# Tuning a minibinder against a bacterial uS5 acetyltransferase

The starting design was a 69-residue minibinder with three helices and a long C-terminal tail, modelled against bacterial [ribosomal protein uS5]-alanine N-acetyltransferase. All structures and binding outcomes here were computed, not measured.

Target sequence: MLSTSRTRIDTLSTCHADKILDYYQRNRQRLAPWEPVRGDDFWTLSYWQQRAETSQQQFAAGDAFRFVAINPNTDQIIAVCNFDNIVRGAFQACYLGYSVDGHYQGQGYMTEVLAATIDYMFTEVGLHRIMANYMPVNQASGRVLEKLGFEREGLARHYLKIAGQWQDHILTAKINDER

Starting binder: MSILEQLLQELEENPEDAEVRRSVHRRLQEYANSVDSLSPEEFKLILGIAKIFQQYGADGSDDGNFTYI

The predicted pose of the binder on its target:
């Protein structure tokens, strides 16, 4: 469990299943252009119960770390961030994905949550490198990553299929600067 | 054919198969643990593997890991 000045950060667990379904339902239309087409199961409670259980197991094994940020005044999930594709050893890196609730855009919440969770990944999990890739038109994500110290490493053409179409992504990474 | 080329090929042939993705991830982890460093070509191959995991999920989930607003 982590906290920031305005949020409580939990690891995704079975007690969050209804709250994370609510988060995705509230944001469905806004997020759709930025995500792959979701299957019908995604919008069910049983899907999120199973995914939350898997996420608890993955956290315990160090295989993936999925966080939810909660507004303590409303008890609602307002942001998610996921660290997965973790490879240790000579690679010591993972990939980061995230989103924030529409009512919380442009207010520094995403940066605030990511700063805390990235610090956890570097100090507690011990990774050397975190990669985050975003579509060029998503300038808001670019600004968040820049503020957090991510640096551009390239452009990957037709990198992922998003909303039914292959999309370019700007490739970025943040290196664990030992202090 | 190197181990990383074999892993990428297996994944490209069956990217939707969760058991293939789990097997490739485990074997990638074993390889990364077995070496002191990665060549530029090996790094490129790992990024190719990670792209597929980002699209399909590394652990059998139907979601990758995406960055947005």
């Amino acid at each position: 469990m982590l906290s920031t000045s305005r949020t409580r950060i939990d690891t995704l667990s079975t007690c969050h299943a209804d709250k994370i379904l609510d988060y995705y339902q509230r944001n469905r239309q806004r997020l759709a252009p930025w995500e792959p087409v979701r299957g019908d199961d995604f919008w069910t409670l049983s899907y999120w119960q199973q995914r939350a259980e898997t996420s608890q197991q993955q956290f315990a094994a160090g295989d993936a770390f999925r966080f939810v940020a909660i507004n303590p005044n409303t008890d609602q999930i307002i942001a998610v961030c996921n660290f997965d594709n973790i490879v240790r050893g000579a690679f010591q890196a993972c990939y980061l994905g995230y989103s924030v609730d529409g009512h919380y855009q442009g207010q520094g919440y995403m940066t605030e949550v990511l700063a805390a969770t990235i610090d956890y990944m570097f100090t507690e999990v011990g990774l050397h490198r975190i990669m985050a890739n975003y579509m060029p038109v998503n300038q808001a994500s670019g600004r968040v990553l820049e503020k957090l110290g991510f640096e551009r490493e390239g452009l990957a053409r037709h990198y992922l299929k998003i909303a039914g179409q292959w999309q370019d992504h700007i490739l970025t990474a943040k290196i664990n600067d030992e202090r | 054919m190197s181990i990383l080329e074999q892993l990428l090929q297996e994944l490209e042939e069956n990217p939707e198969d969760a058991e293939v993705r789990r097997s490739v991830h485990r074997r990638l982890q074993e390889y990364a643990n077995s070496v002191d460093s990665l060549s530029p070509e090996e790094f490129k191959l790992i990024l190719g593997i990670a792209k597929i995991f980002q699209q399909y999920g590394a652990d059998g989930s139907d979601d990758g890991n995406f960055t947005y607003i």

The binder's second helix lay along the target loop from Ile86 to Ala90. Its third helix ran past target Phe91 and Tyr95 to the strand carrying Tyr159, Leu160 and Lys161. In the tail, binder Phe66 and Tyr68 paired their backbones with that of target Tyr98. Each round mutated the best design so far, called the template.

## Round 1: Thr67Val/Tyr68Arg

Thr67Val/Tyr68Arg was expected to strengthen the complex, and became the template. Binder Thr67 had hydrogen-bonded to the backbone of target Leu96. Valine gave that up, but extended its packing from target Tyr98 to Ala132, Asn133 and Tyr134.

Binder Arg68 kept the backbone pairing and the contact with target Trp34, left Leu31, and added a salt bridge to Glu35 and hydrogen bonds to Tyr24 and Ser141. These gains plausibly outweighed the nearby positive charge of target Arg38, though this round could not apportion credit between the mutations.

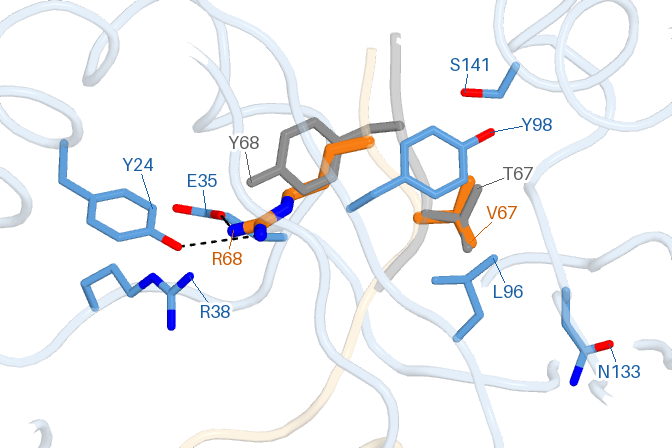
Thr67Val/Tyr68Arg, with old side chains in gray, new ones in orange, and target residues including Tyr24, Glu35 and Tyr98 in blue. Here and below, any dashes link polar atoms that lie close in one sampled model; the text goes by what most predictions agree on, which may be fewer bonds.

## Round 2: Val35Leu/Ser37Thr

With Val35Leu/Ser37Thr present, the binder's hold was predicted to loosen, so the template stayed. Both loop positions only grazed target Ala90, before and after. Binder Asn33 even gained a hydrogen bond to the backbone of target Gly89, so the contacts did not explain the loss.

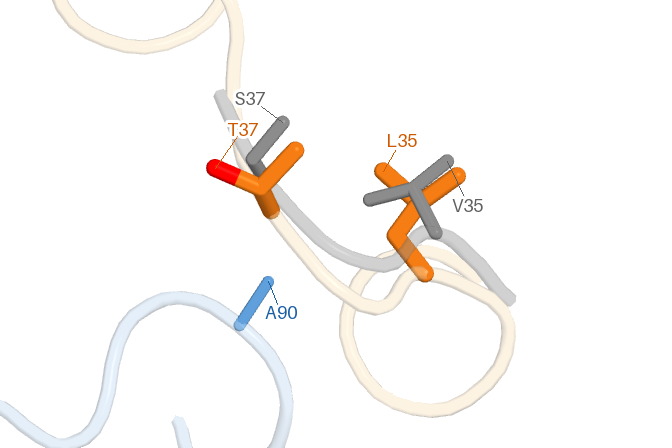
Val35Leu/Ser37Thr beside target Ala90.

## Round 3: Gln55Trp/Arg68Ile

After Gln55Trp/Arg68Ile, the complex was predicted to form far less readily. Binder Trp55 reached target Pro36 but lacked glutamine's hydrogen bond to the Lys161 backbone. Binder Ile68 still lay against target Trp34 and Glu35, without the salt bridge or the bonds to Tyr24 and Ser141. Both mutations traded polar interactions for hydrophobic contact, and either could have been costly.

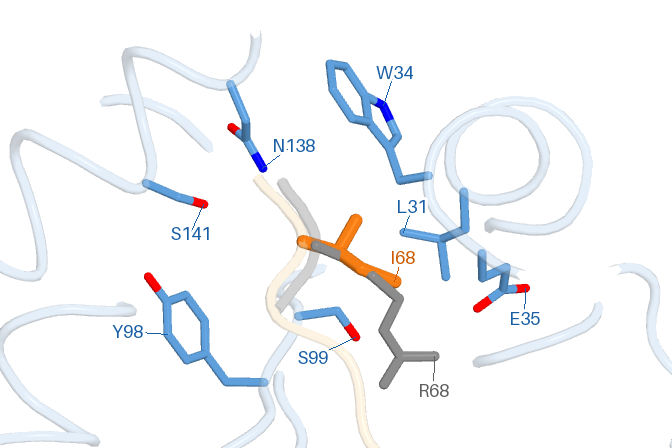
Arg68Ile among target Leu31, Trp34, Glu35 and Tyr98.

## Round 4: Asp63Glu

As a result of Asp63Glu, predicted affinity rose, and the mutation was carried forward. Binder Asp63 had formed salt bridges with target Arg38 and Arg51. Glutamate kept only the bridge to target Arg51 but also packed against that residue, while binder Ile69 picked up target Arg30. The extra methylene may have let the tail settle better without sacrificing its charge.

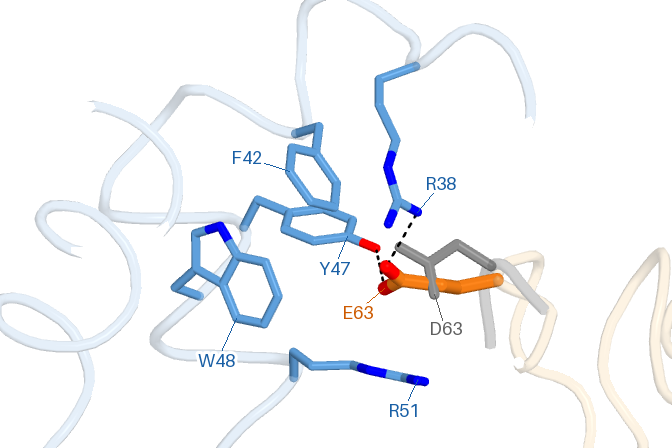
Asp63Glu with target Arg38, Tyr47 and Arg51.

## Round 5: Arg68His

For modelled binding, Arg68His was very harmful. Histidine kept the backbone pairing with target Tyr98 and hydrogen-bonded to Glu35, but the salt bridge disappeared, along with bonds to target Tyr24, Asn138 and Ser141. This single mutation isolated the value of binder Arg68. Histidine is shorter and mostly neutral, which suggests that the site rewarded reach and positive charge.

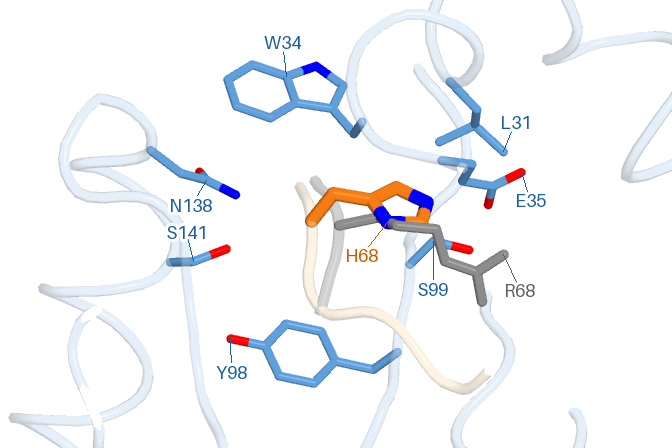
Arg68His with target Trp34, Glu35, Asn138 and Ser141.

## Round 6: Phe66Leu

Relative to the template, Phe66Leu was predicted to be strongly detrimental. Leucine retained target Pro36, Ile162 and the Tyr98 backbone pairing, but no longer reached Leu160. Nearby, binder Arg68 lost some hydrogen bonding, including to target Asn138. The larger, flat ring probably filled this hydrophobic site better and helped position the tail.

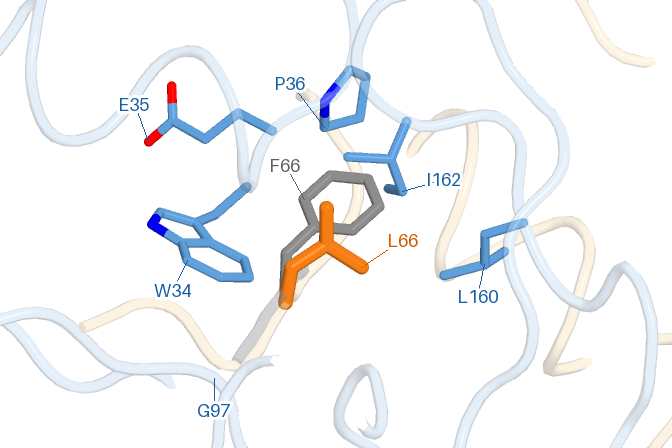
Phe66Leu near target Pro36, Leu160 and Ile162.

## Round 7: Leu38Glu/Phe43Met

Leu38Glu/Phe43Met was expected to weaken the complex greatly. Binder Leu38 had covered target Ala90 and Phe91, whereas glutamate touched only Phe91. Binder Phe43 had also rested on Phe91, but methionine found no lasting partner. Placing a charge beside this nonpolar patch and removing an aromatic contact were both plausible costs.

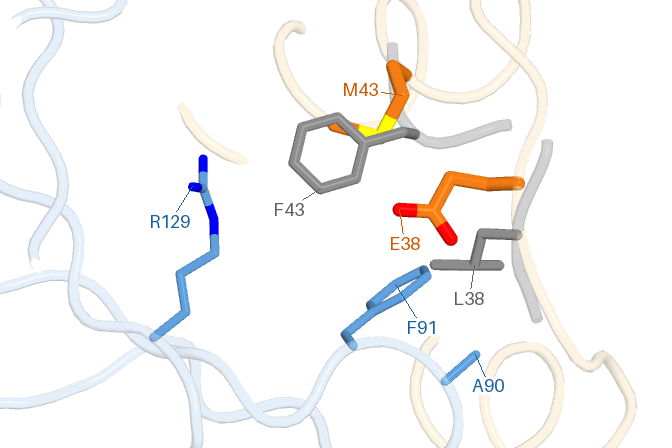
Leu38Glu/Phe43Met with target Ala90, Phe91 and Arg129.

## Round 8: Leu28Ile

With Leu28Ile in place, the predicted hold stayed about the same, and the template kept leucine. Both isomers sat against target Val87, so this spot on the second helix apparently tolerated different branching. Contacts shifted elsewhere, including a new one between binder Leu47 and target Met131, with no clear net effect.

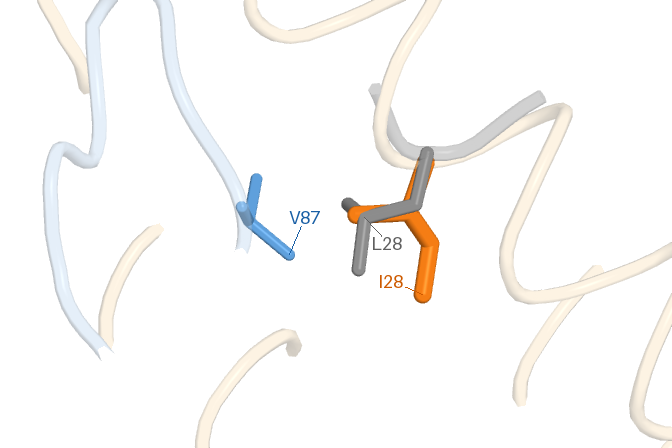
Leu28Ile beside target Val87.

## Round 9: His25Tyr/Ala32Leu/Phe43Tyr

Once the binder carried His25Tyr/Ala32Leu/Phe43Tyr, its complex was predicted to form much less readily. The tyrosines preserved the earlier contacts, binder Tyr25 with the target Ile86 backbone and binder Tyr43 with target Phe91. Binder Leu32 leaned on target Val87 but lost alanine's backbone hydrogen bond to Ala90. Extra bulk there may have disturbed a close approach, although it was not tested alone.

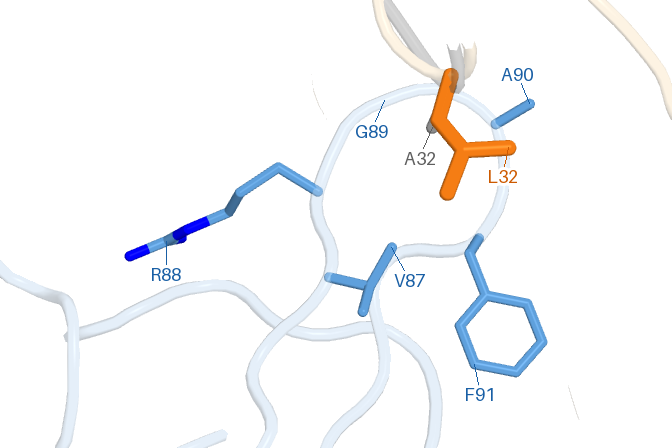
Ala32Leu along the target loop from Val87 to Phe91.

## Round 10: Phe43Tyr/Lys51Arg/Asp62Asn

Phe43Tyr/Lys51Arg/Asp62Asn brought a gain in computed affinity, and all three entered the template. Binder Tyr43 stayed on target Phe91 and added a hydrogen bond to Arg129, as a ring with a hydroxyl can. Binder Arg51, like the lysine before it, lay against target Tyr159 and bonded to its backbone. Binder position 62 had no persistent contact either way. The new hydrogen bond was a possible explanation, but Tyr43 had not made it in round 9, and the credit remained unassigned.

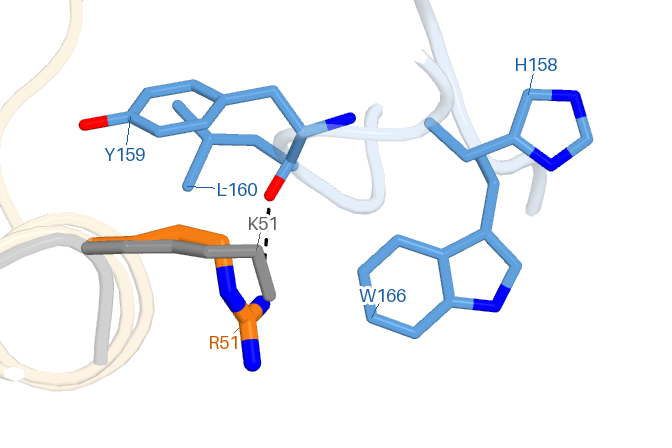
Lys51Arg with target His158, Tyr159, Leu160 and Trp166.

## Round 11: Leu28Ala/Arg51Ile/Phe66Tyr

For predicted binding, Leu28Ala/Arg51Ile/Phe66Tyr was very damaging. Binder Ala28 scarcely reached target Val87. Binder Ile51 still touched target Tyr159, but its side chain could not donate a hydrogen bond. Binder Tyr66 reproduced phenylalanine's contacts, while binder Gln55 let go of target Lys161. With losses so scattered, no single mutation could be blamed.

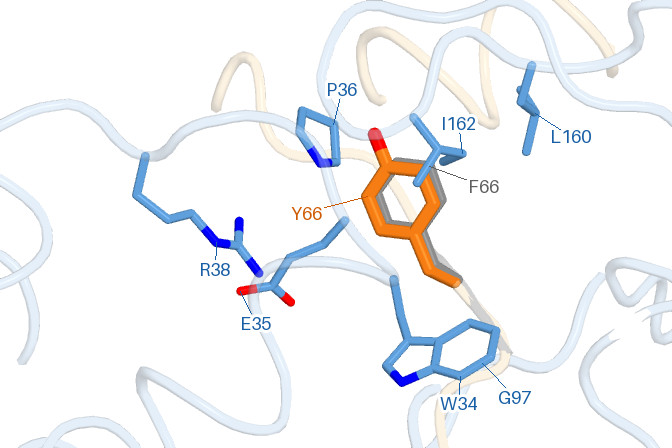
Phe66Tyr with target Pro36, Leu160 and Ile162.

## Round 12: Ala50Gln/Arg51Ile/Arg68His

Against the template, Ala50Gln/Arg51Ile/Arg68His was computed to be highly detrimental. Binder Gln50 kept target Tyr95 and added Phe91 and a hydrogen bond to the Asn85 backbone. However, binder Ile51 again lost the bond to target Tyr159, and binder His68 lost the salt bridge to target Glu35. Given round 5, histidine alone might have accounted for the drop.

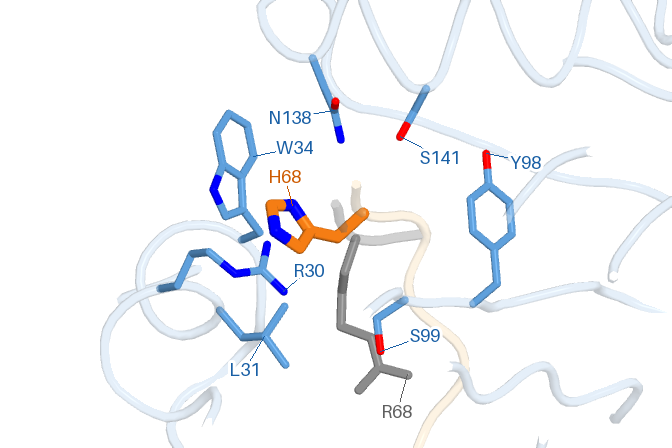
Arg68His among target Leu31, Trp34 and Tyr98.

## Round 13: Tyr43Phe/Glu63Asp/Arg68Tyr

Tyr43Phe/Glu63Asp/Arg68Tyr, which restored three starting residues, was expected to weaken the complex sharply. Binder Phe43 lost the hydrogen bond to target Arg129, and binder Tyr68 offered target Glu35 a hydrogen bond in place of a salt bridge. Binder Asp63 matched glutamate's contacts this time, but binder Asp59 lost its bridges to target Arg51 and Arg66. Removing the arginine was probably a substantial part of the cost.

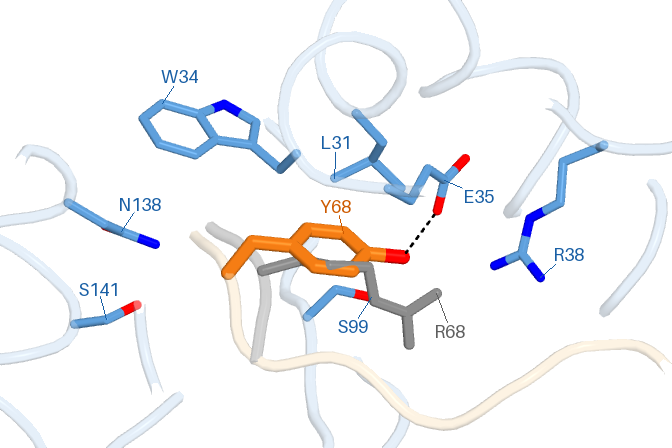
Arg68Tyr with target Leu31, Trp34, Glu35 and Ser99.

## Round 14: Tyr43Trp/Asp59Ser/Glu63Ile

With Tyr43Trp/Asp59Ser/Glu63Ile, the modelled hold loosened greatly. Binder Trp43 touched target Phe91 and Arg129 without tyrosine's hydrogen bond. Binder Ser59 gave up the salt bridges to target Arg51 and Arg66. Binder Ile63 nestled against target Tyr47, Trp48 and Arg51, but likewise had no charge to pair. Stripping acids from beside this basic patch likely cost more than the new packing returned.

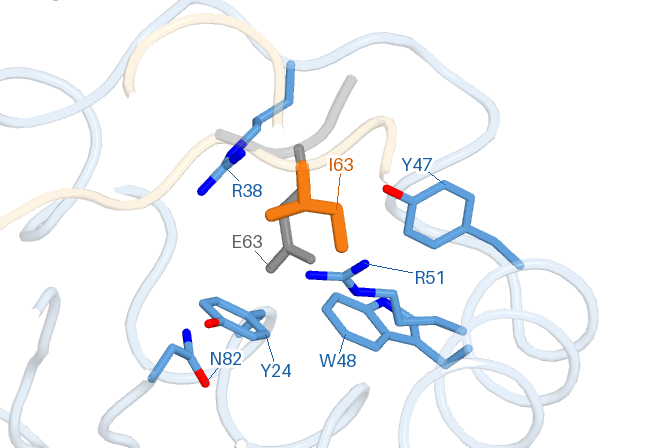
Glu63Ile with target Tyr47, Trp48 and Arg51.

## Round 15: Ile3Thr/Asp36Glu

After Ile3Thr/Asp36Glu, the complex was predicted to form about as readily, and neither mutation was kept. Binder position 3, in the first helix, made no sustained target contact with either side chain. Both acids at binder position 36 merely brushed target Ala90, consistent with a peripheral role.

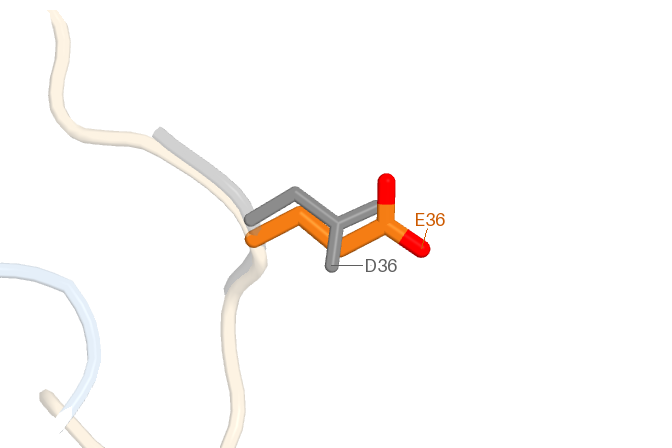
Asp36Glu, with no target residue near enough to be drawn.

## Round 16: Val67Ala

As a result of Val67Ala, predicted affinity fell. Alanine kept target Tyr98 but lost valine's contacts with Ala132, Asn133 and Tyr134. Next door, binder Arg68 lost its hydrogen bond to target Tyr24. Since both side chains are nonpolar, valine's advantage probably came from filling the space against that target strand.

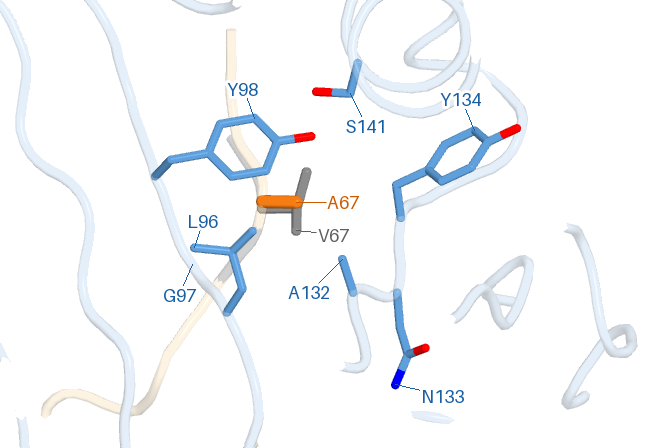
Val67Ala with target Tyr98, Ala132, Asn133 and Tyr134.

## Round 17: Ala50Ile/Asp59Ala/Ile69Asn

For computed binding, Ala50Ile/Asp59Ala/Ile69Asn was harmful. Binder Ile50 spread from target Tyr95 onto Asn85 and Phe91, but binder Ala59 forfeited the salt bridges to target Arg51 and Arg66 and the hydrogen bond to Gln58. Binder Asn69 stayed on target Trp34 and gained a backbone bond to Arg30, while losing its pairing with Val100. The losses in the tail may have outweighed the added helix packing.

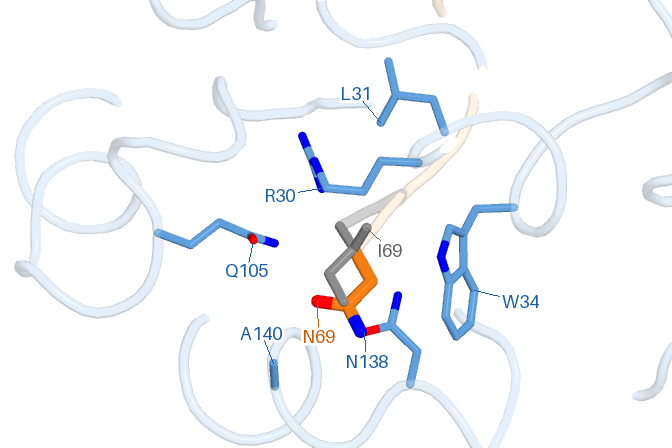
Ile69Asn with target Arg30, Trp34 and Asn138.

## The final design and what the target wants

The best design was the round 10 template, carrying Phe43Tyr/Lys51Arg/Asp62Asn/Asp63Glu/Thr67Val/Tyr68Arg. It was predicted to bind far better than the start, and its interface was modelled with confidence.

Final binder: MSILEQLLQELEENPEDAEVRRSVHRRLQEYANSVDSLSPEEYKLILGIARIFQQYGADGSNEGNFVRI

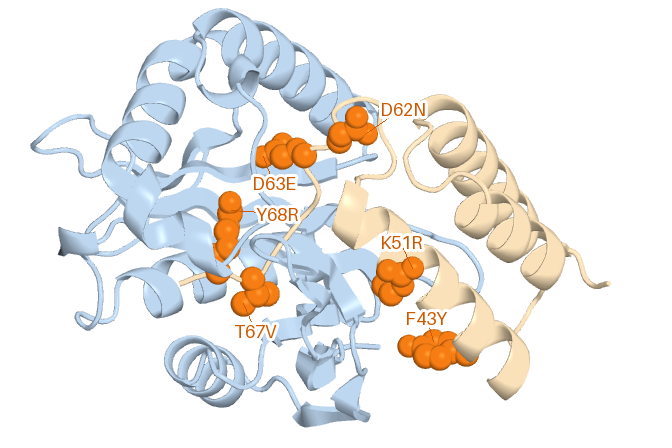
The whole final complex, with the target in pale blue, the binder in pale orange, and side chains that differ from the start as orange spheres.

The clearest preferences lay in the binder's tail, where single mutations isolated them. Around the backbone pairing with target Tyr98, the predictions favored phenylalanine at binder position 66 to span target Pro36, Leu160 and Ile162. They favored valine's nonpolar bulk at binder position 67, and arginine at 68 to reach target Glu35 and Tyr24. Facing the target's arginine patch, glutamate was preferred to aspartate at binder position 63. An acid at binder position 59 also looked useful, though it was only removed in combinations.

The evidence outside the tail came mostly from combined mutations and was less certain. There the predictions favored leucine or isoleucine at binder position 28, a small residue at 32, and leucine at 38 with an aromatic ring at 43 around target Phe91. They also leaned toward hydrogen-bond donors at binder positions 51 and 55, facing the backbone of target Tyr159 and Lys161.

The predictions argued against replacing binder Arg68, shrinking Phe66 or Val67, and exchanging salt bridges or hydrogen bonds for extra hydrophobic contact.